Q: The target is spermidine synthase from Pseudomonadota, with this sequence: MTDHAQTTAPLDLPVYQHSLFAPHYQPFEGERWSLRLADMVLCPGYWTPPQLVMGMALLLRTDASGKTHTWMSMSPMETESQALGCLYASGHVVVMGLGMGWAAANAALNPAVSQVTVVEFDPEVIQVVEQSGVFAQLPDAVRQRVRIVNADAYTFVPDTPADTLLADIWLPLFGAGRAEEVRRMQANTGAHKVYFWGQEMVIADRLRRAGQAVTPDTVAAVVAELKLPLIGPAECADYAEKIRLAADKWLKAE

The starting binder is a nanobody: EVQLVESGGGLVQPGGSLRLSCAASGFAIEDYDMAWYRQAPGKGRELVAGIFFDGTIVYADSVKGRFTISRDNAKNTLYLQMNSLRPEDTAVYYCAASRVRKGSTDPSLHWGQGTLVTVSS

A model of the two together, with the target as the first chain:
């Protein structure tokens, strides 16, 4: 018999398959910024079960005290928590926060999107992501739609009003006052569609505080109270279920 | 300093049982995604089982129904109960810990030194 009968197949767990563009990232080690590839990591999704991630890219920042933290990763938690915004974006997209360039690149690849303006406060982040070649991996016509601006997300006003706002300027998934920060950005940009990182946690937290279950009707009521034109409720038939799955995992009781 | 120390490996006959332990220090295991990996001679490292910060448990198909992962948060220890052992389970078993998500202040993937399990008739 052949040796193939004795070889253990790869793990039965689903290997994470990127549903959107997955940039190649080259590892490097610097004083303030490092990029590492984790060889094989089991990672929970935002709203999906754990998956095995091969060669997961991690962008790390070392602060002034010498402490290092994860700035962003190509894990299913982080990509799922941005994906709806990219999938349902249209027109002129303003992206608050560059991260590793993933959301901007995927928004630019969306055929409904005509222009992407990325707003990033930290010029070092801009330099790191430009040197990574993320946008050079896009088709030329798509890459030409992306413009990065070194500016403050809280005060930025685009020359051309946005159609879509994608906001991710936070390290914690959930924080007090996030909806008010997003309303300010929405007002400044004129966007009529909004997706912000952790919006599912904001909705779920309000429902938990009100003693209400997560249903399509209760989600719609909270979104109306937030006074934001959020992507999700109209576009995603199972959005309430996605909120429940994500919140059960990622929203701690306080 | 984060440390992981495996123990409980040894020589066992096919069909036998072993319990592996991984004592963790420098962090609380309930806040991390914990896993057992193994590496047979001449092969790559592969996942055996994982237990996540939220209590979700996963197993490789080759060990389902025979192995049980668990943790004791009070003792800060991860376990792998291995029953119905087979010669193909022979490997060095490694404990691993990670919390590498956005915002984490511990960006490293942590490994123990390993404990050898030999299943031999």
């Amino acid at each position: 018999m052949t040796d193939h009968a004795q070889t253990t197949a790869p793990l039965d767990l689903p290997v994470y398959q990127h549903s959107l563009f997955a940039p190649h990232y080259q590892p490097f080690e610097g004083e303030r910024w490092s990029l590492r590839l984790a060889d094989m990591v089991l990672c929970p999704g935002y709203w999906t079960p754990p998956q095995l991630v091969m060669g997961m890219a991690l962008l790390l920042r070392t602060d002034a005290s010498g402490k290092t933290h994860t700035w962003m990763s190509m894990s299913p938690m982080e990509t799922e928590s941005q994906a709806l915004g990219c999938l349902y974006a249209s027109g002129h997209v303003v992206v608050m926060g560059l991260g590793m360039g993933w959301a901007a690149a995927n928004a630019a690849l969306n055929p409904a999107v005509s222009q992407v303006t990325v707003v990033e406060f930290d010029p070092e982040v801009i330099q790191v992501v430009e040197q990574s070649g993320v946008f050079a991996q896009l088709p030329d016509a798509v890459r030409q739609r992306v413009r990065i601006v070194n500016a403050d997300a809280y005060t930025f006003v685009p020359d051309t009003p946005a159609d879509t706002l994608l906001a991710d300027i936070w390290l914690p998934l959930f924080g007090a006052g996030r909806a008010e920060e997003v309303r300010r950005m929405q007002a400044n940009t004129g966007a009529h569609k909004v997706y912000f990182w952790g919006q599912e946690m904001v909705i779920a937290d309000r429902l938990r505080r009100a003693g209400q279950a997560v249903t399509p009707d209760t989600v719609a009521a909270v979104v109306a109270e937030l006074k934001l034109p959020l992507i999700g409720p109209a576009e995603c038939a199972d959005y309430a279920e996605k909120i429940r799955l994500a919140a059960d995992k990622w929203l701690k009781a306080e | 300093e984060v440390q992981l120390v495996e123990s409980g490996g040894g020589l066992v006959q096919p069909g036998g049982s072993l319990r592996l332990s991984c004592a963790a220090s420098g962090f609380a295991i309930e806040d991390y995604d914990m896993a057992w990996y193994r590496q047979a001679p001449g092969k790559g490292r592969e996942l055996v089982a994982g237990i996540f910060f939220d209590g979700t448990i996963v197993y490789a198909d080759s060990v389902k129904g025979r192995f049980t992962i668990s943790r004791d948060n009070a003792k800060n220890t991860l376990y792998l109960q291995m029953n119905s052992l087979r010669p193909e389970d022979t490997a060095v078993y490694y404990c691993a810990a990670s919390r590498v998500r956005k915002g984490s202040t511990d960006p490293s993937l942590h490994w123990g030194q390993g404990t050898l399990v030999t299943v031999s008739s």

Where does it sit?

A: It covers target strands around Leu42 and Thr70, loops bearing Pro44, Pro50 and Leu171, and the helical Lys249 and Trp250. The site also includes two acids, Glu78 and Asp168. Numbering is sequential along each chain, not by an antibody scheme. All structures and binding outcomes here are computed, not measured. Each round is compared with the template, the best design so far.

Q: Binder Phe52, in CDR2, rests against target Leu42, Cys43, Pro44 and Pro50. Is Phe52→Tyr a help, a hindrance, or neither?

A: A predicted hindrance. No reliable pose emerges, but there may be little room for an added hydroxyl on this nonpolar patch.

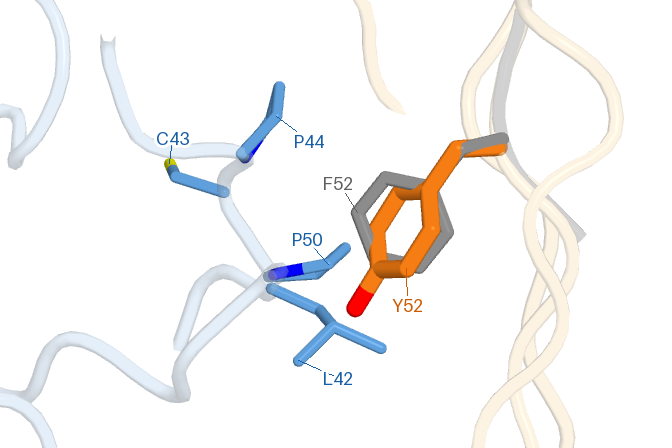
Phe52→Tyr, with the old side chain gray, the new one orange, and target Leu42, Cys43, Pro44 and Pro50 blue. The close-ups each come from a single predicted structure, whose polar contacts are dashed; only those that persist from model to model count as bonds in the text.

Q: Binder Lys102, in CDR3, contacts target Glu78, Leu171 and Trp197, salt-bridges Asp168 and hydrogen-bonds to Trp170's backbone. How does Lys102→Asn compare with the template?

A: Its predicted affinity falls far short, and its placement is uncertain. Asparagine probably lacks the reach and charge to engage those acids.

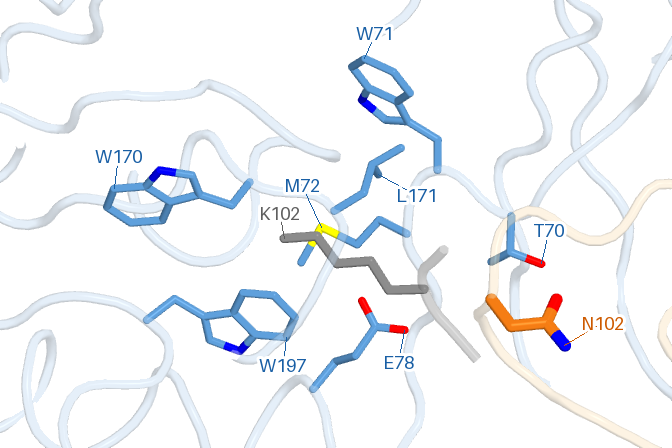
Lys102→Asn, laid onto the template's pose, near target Glu78, Trp170 and Trp197.

Q: Binder Thr105 only grazes target Thr68 and His69. Briefly: Thr105→Ile and binding?

A: No appreciable predicted effect, so the template stays. Isoleucine brushes the same residues and Lys67, apparently too lightly to matter.

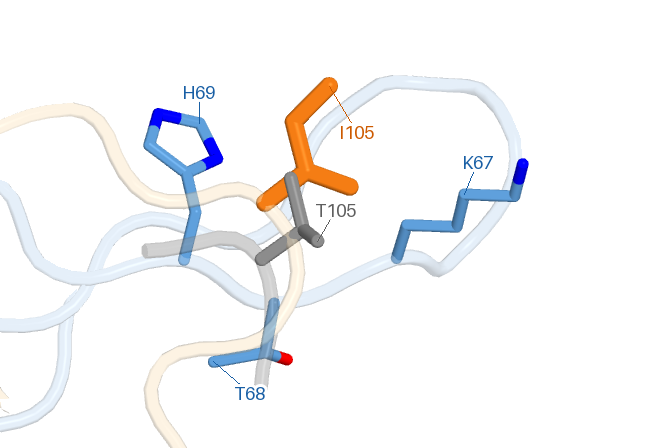
Thr105→Ile beside target Lys67, Thr68 and His69.

Q: Binder Lys102 pairs with target Asp168, while binder Ser108 has no steady partner. Is the binder improved by Lys102→Arg with Ser108→Ile?

A: It appears so, by a large predicted margin, and this becomes the template. Arg102 salt-bridges both target Glu78 and Asp168, plausibly because its broad charged head can span them. Ile108 meets target Leu60. This round alone cannot divide the credit.

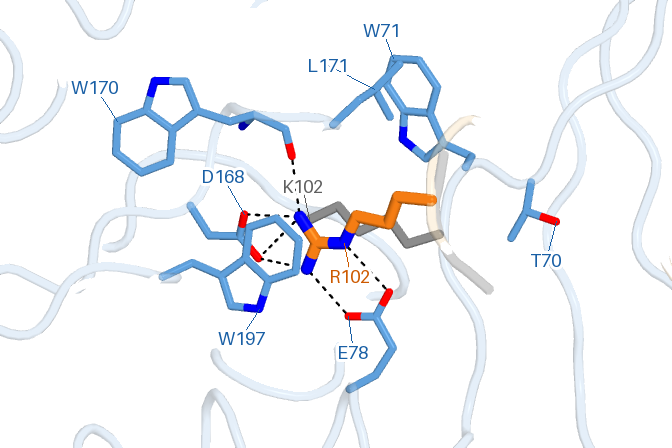
Lys102→Arg among target Glu78, Asp168, Trp170, Leu171 and Trp197.

Q: Binder Ile108 now leans on target Leu60. Does Ile108→Gly give the target a stronger partner?

A: No, an equivalent one in the predictions, so Ile108 stays. Glycine loses the contact, but binder Pro107 takes it up. That suggests Arg102 supplies most of the preceding gain.

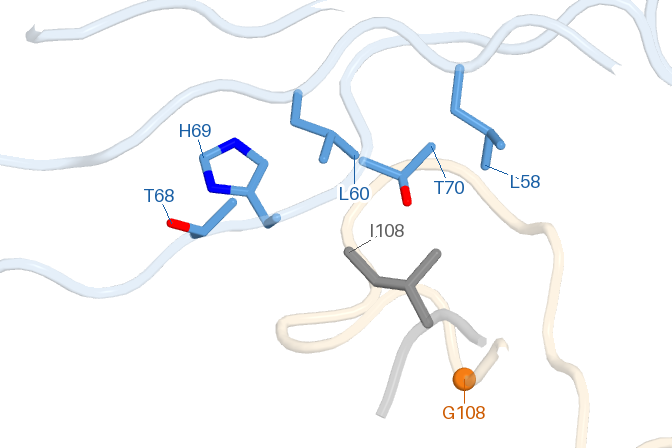
Ile108→Gly near target Leu58, Leu60 and Thr68.

Q: Binder Arg102 holds both acids, and Gly103 shares a backbone hydrogen bond with target Thr70. Explain what Arg102→Ala with Gly103→Asn does.

A: It greatly impairs modelled binding, leaving no dependable pose. Alanine cannot form salt bridges, and replacing glycine may strain the loop; either could contribute.

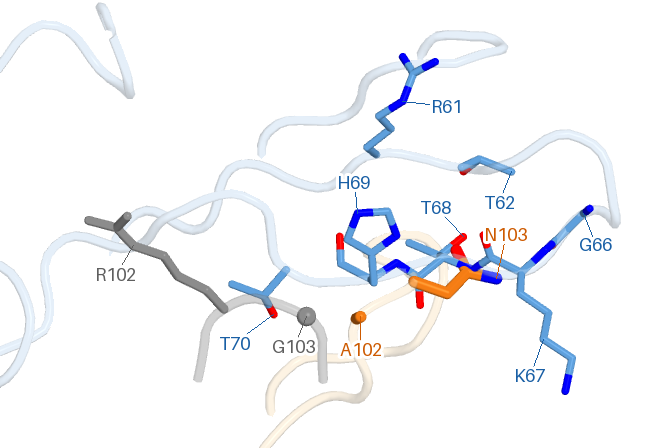
Arg102→Ala and Gly103→Asn, laid onto the template's pose, with target Thr68, His69 and Thr70.

Q: Binder Thr56, in CDR2, touches target Pro50. What is your verdict on Thr56→Asp?

A: A predicted help, and it joins the template. Asp56 forms a salt bridge with target Lys249, so complementary charge is the likely reason.

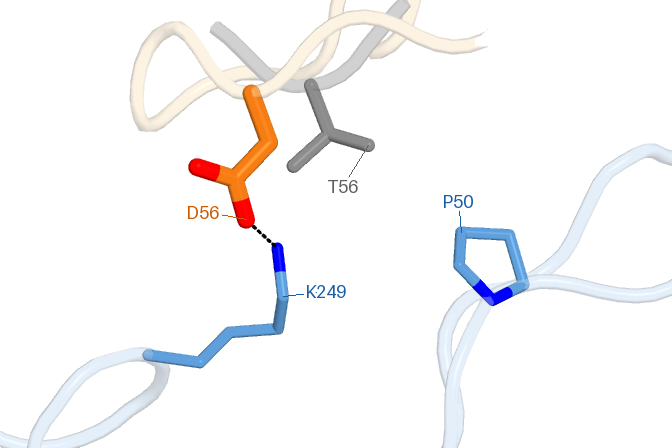
Thr56→Asp with target Pro50 and Lys249.

Q: Binder Val100 lies against target Met56 and Leu58, and binder Ile108 against Leu60. How does Val100→Trp with Ile108→Ser compare?

A: It falls short of the template in predicted affinity. Trp100 adds target Val41, while Ser108 cedes Leu60 to binder Pro107. Since glycine is tolerated at 108, tryptophan's bulk is a suspect, but the mutations are not separated.

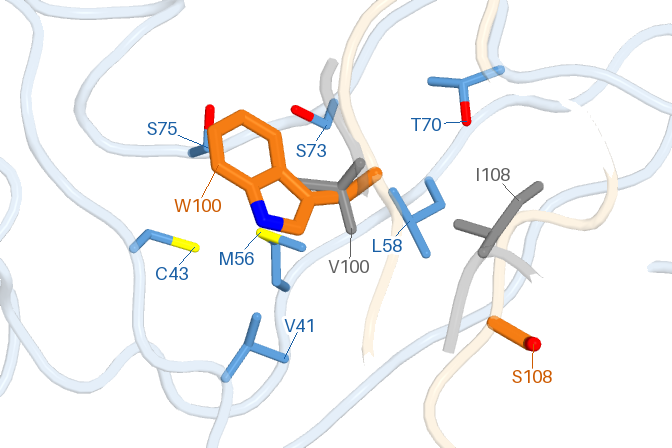
Val100→Trp and Ile108→Ser with target Val41, Met56 and Leu58.

Q: Binder Arg101 rests on target Trp250. Briefly: Arg101→Tyr and binding?

A: Essentially no computed effect, so arginine stays. Tyrosine keeps Trp250 and adds target Pro44. This position may need packing surface more than charge.

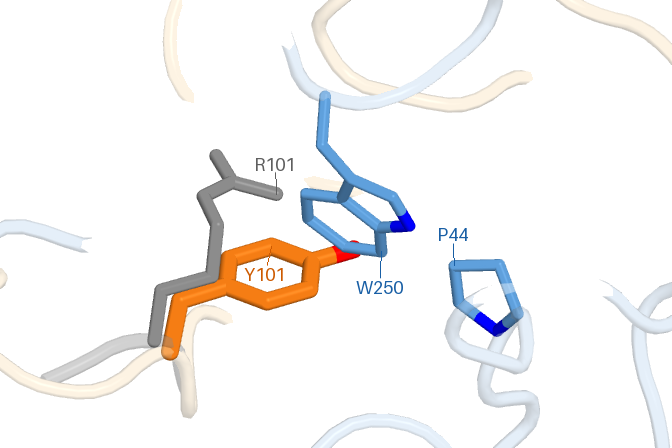
Arg101→Tyr beside target Pro44 and Trp250.

Q: Besides pairing with the acids, binder Arg102 lies along target Leu171 and Trp197. Is the binder improved by Arg102→Phe?

A: It appears not; predicted binding worsens sharply. The variant cannot be placed with confidence. An uncharged ring presumably leaves the acids without a partner.

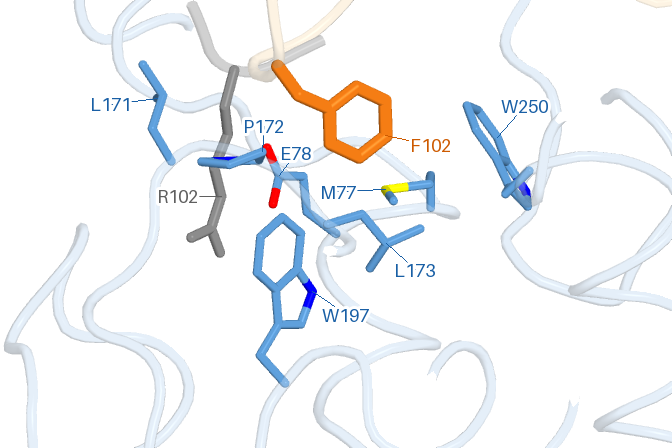
Arg102→Phe with target Glu78, Leu171 and Trp197.

Q: Binder Ser104 bonds backbone to backbone with target Thr70. Does Ser104→Leu make a stronger partner?

A: No, an equivalent one is predicted, and serine stays. The hydrogen bond persists, probably because it does not involve the side chain.

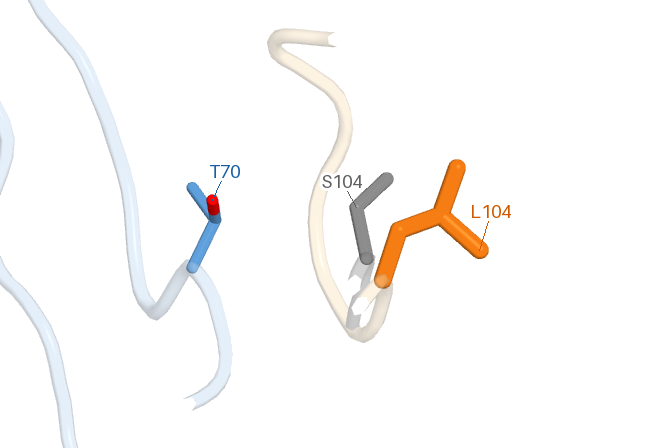
Ser104→Leu beside target Thr70.

Q: Explain what Arg102→Asn does, replacing the binder's link to target Glu78, Asp168 and Trp170.

A: It severely impairs expected binding. Asn102 merely skims target Leu171, with both salt bridges and the Trp170 hydrogen bond gone. A short, neutral side chain again seems inadequate.

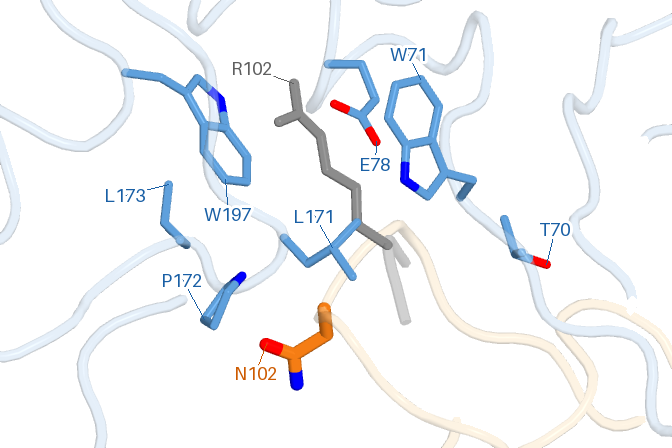
Arg102→Asn near target Glu78, Leu171 and Trp197.

Q: Binder Asp54 salt-bridges target Lys249, and binder Ile108 contacts target Leu60. Is Asp54→Asn with Ile108→Tyr a help, a hindrance, or neither?

A: A hindrance, by prediction. Asn54 hardly reaches Lys249, and binder Asp56 loses its bridge too. Tyr108 leaves Leu60 and only brushes target Arg36 and Thr68. Lost charge pairing, poor fit of the ring, or both could be responsible.

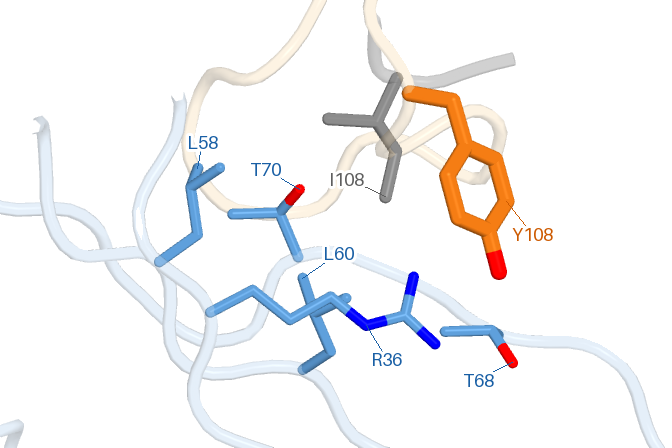
Ile108→Tyr with target Arg36, Leu60 and Thr68.

Q: Binder Arg102 makes both charged and nonpolar contacts around target Glu78 and Trp197. How does Arg102→Leu compare with the template?

A: It falls far short in computed affinity. Leucine nestles against target Trp71, Met72, Glu78, Leu171 and Trp197, but makes none of arginine's polar bonds. Packing alone apparently cannot replace them.

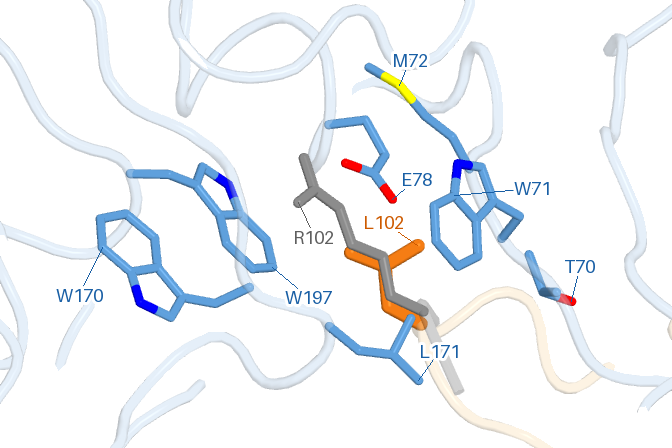
Arg102→Leu among target Trp71, Met72, Glu78, Leu171 and Trp197.

Q: Binder Asp33, in CDR1, makes glancing contact with target Pro44. Briefly: Asp33→Tyr and binding?

A: It is predicted to impair it. Tyrosine sits against target Cys43 and Pro44, and contacts appear elsewhere too, so the contacts do not explain the decline.

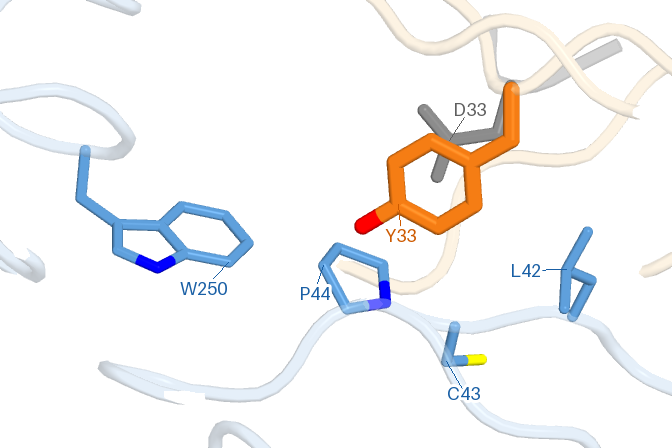
Asp33→Tyr near target Leu42, Cys43, Pro44 and Trp250.

Q: In the template, binder Phe52 covers target Leu42, Pro44 and Pro50. Is the binder improved by Phe52→Ala?

A: It appears so in the predictions, and this becomes the template. Alanine keeps both prolines. Binder Asp33, Ala35 and Arg45 now meet target Pro44, Leu42 and Met40 respectively, though binder Leu47 loses Leu13 and Leu42. Removing the ring may let the surrounding surfaces settle closer.

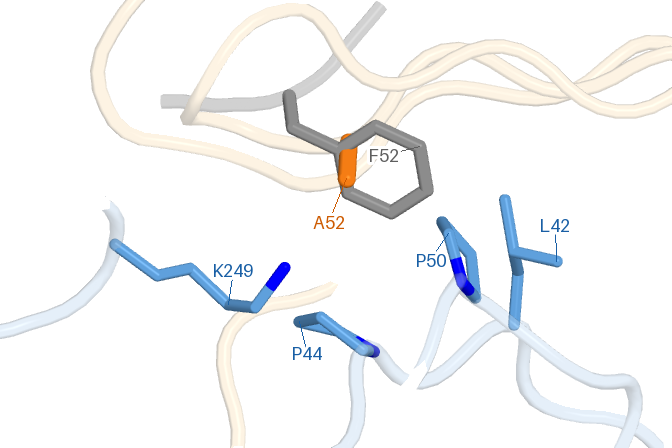
Phe52→Ala with target Leu42, Pro44, Pro50 and Lys249.

Q: Which design ranks highest overall?

A: The one carrying Phe52→Ala, Thr56→Asp, Lys102→Arg and Ser108→Ile, which is predicted to bind far better than the start: EVQLVESGGGLVQPGGSLRLSCAASGFAIEDYDMAWYRQAPGKGRELVAGIAFDGDIVYADSVKGRFTISRDNAKNTLYLQMNSLRPEDTAVYYCAASRVRRGSTDPILHWGQGTLVTVSS

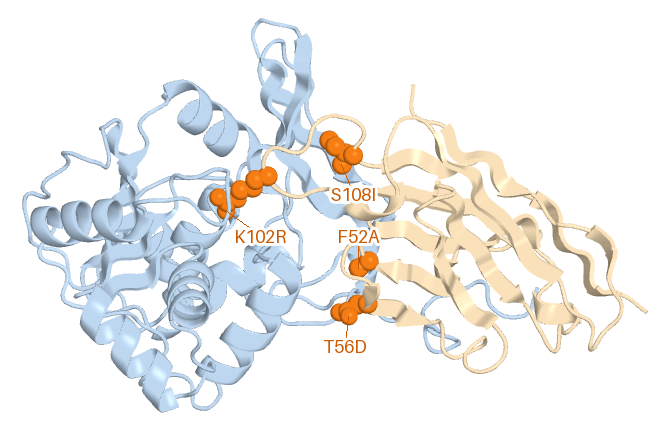
The final complex, target pale blue and binder pale orange, with side chains that differ from the start as orange spheres.

Q: What does this target want from a binder?

A: Above all, the predictions favor a long, positive side chain at binder position 102, preferably arginine, reaching target Glu78 and Asp168. In CDR2 they favor aspartate at 56, joining Asp54 opposite target Lys249, and a small residue at 52 against the target's prolines. Binder positions 103 and 104 hold target Thr70 through their backbones, while 101, 104, 105 and 108 each tolerate a quite different side chain.

The predictions argue against neutral residues at 102, even well-packed ones, and against tyrosine at 33 or 52. Tryptophan at 100 and loss of the charge at 54 also warrant caution, though that evidence comes only from paired mutations.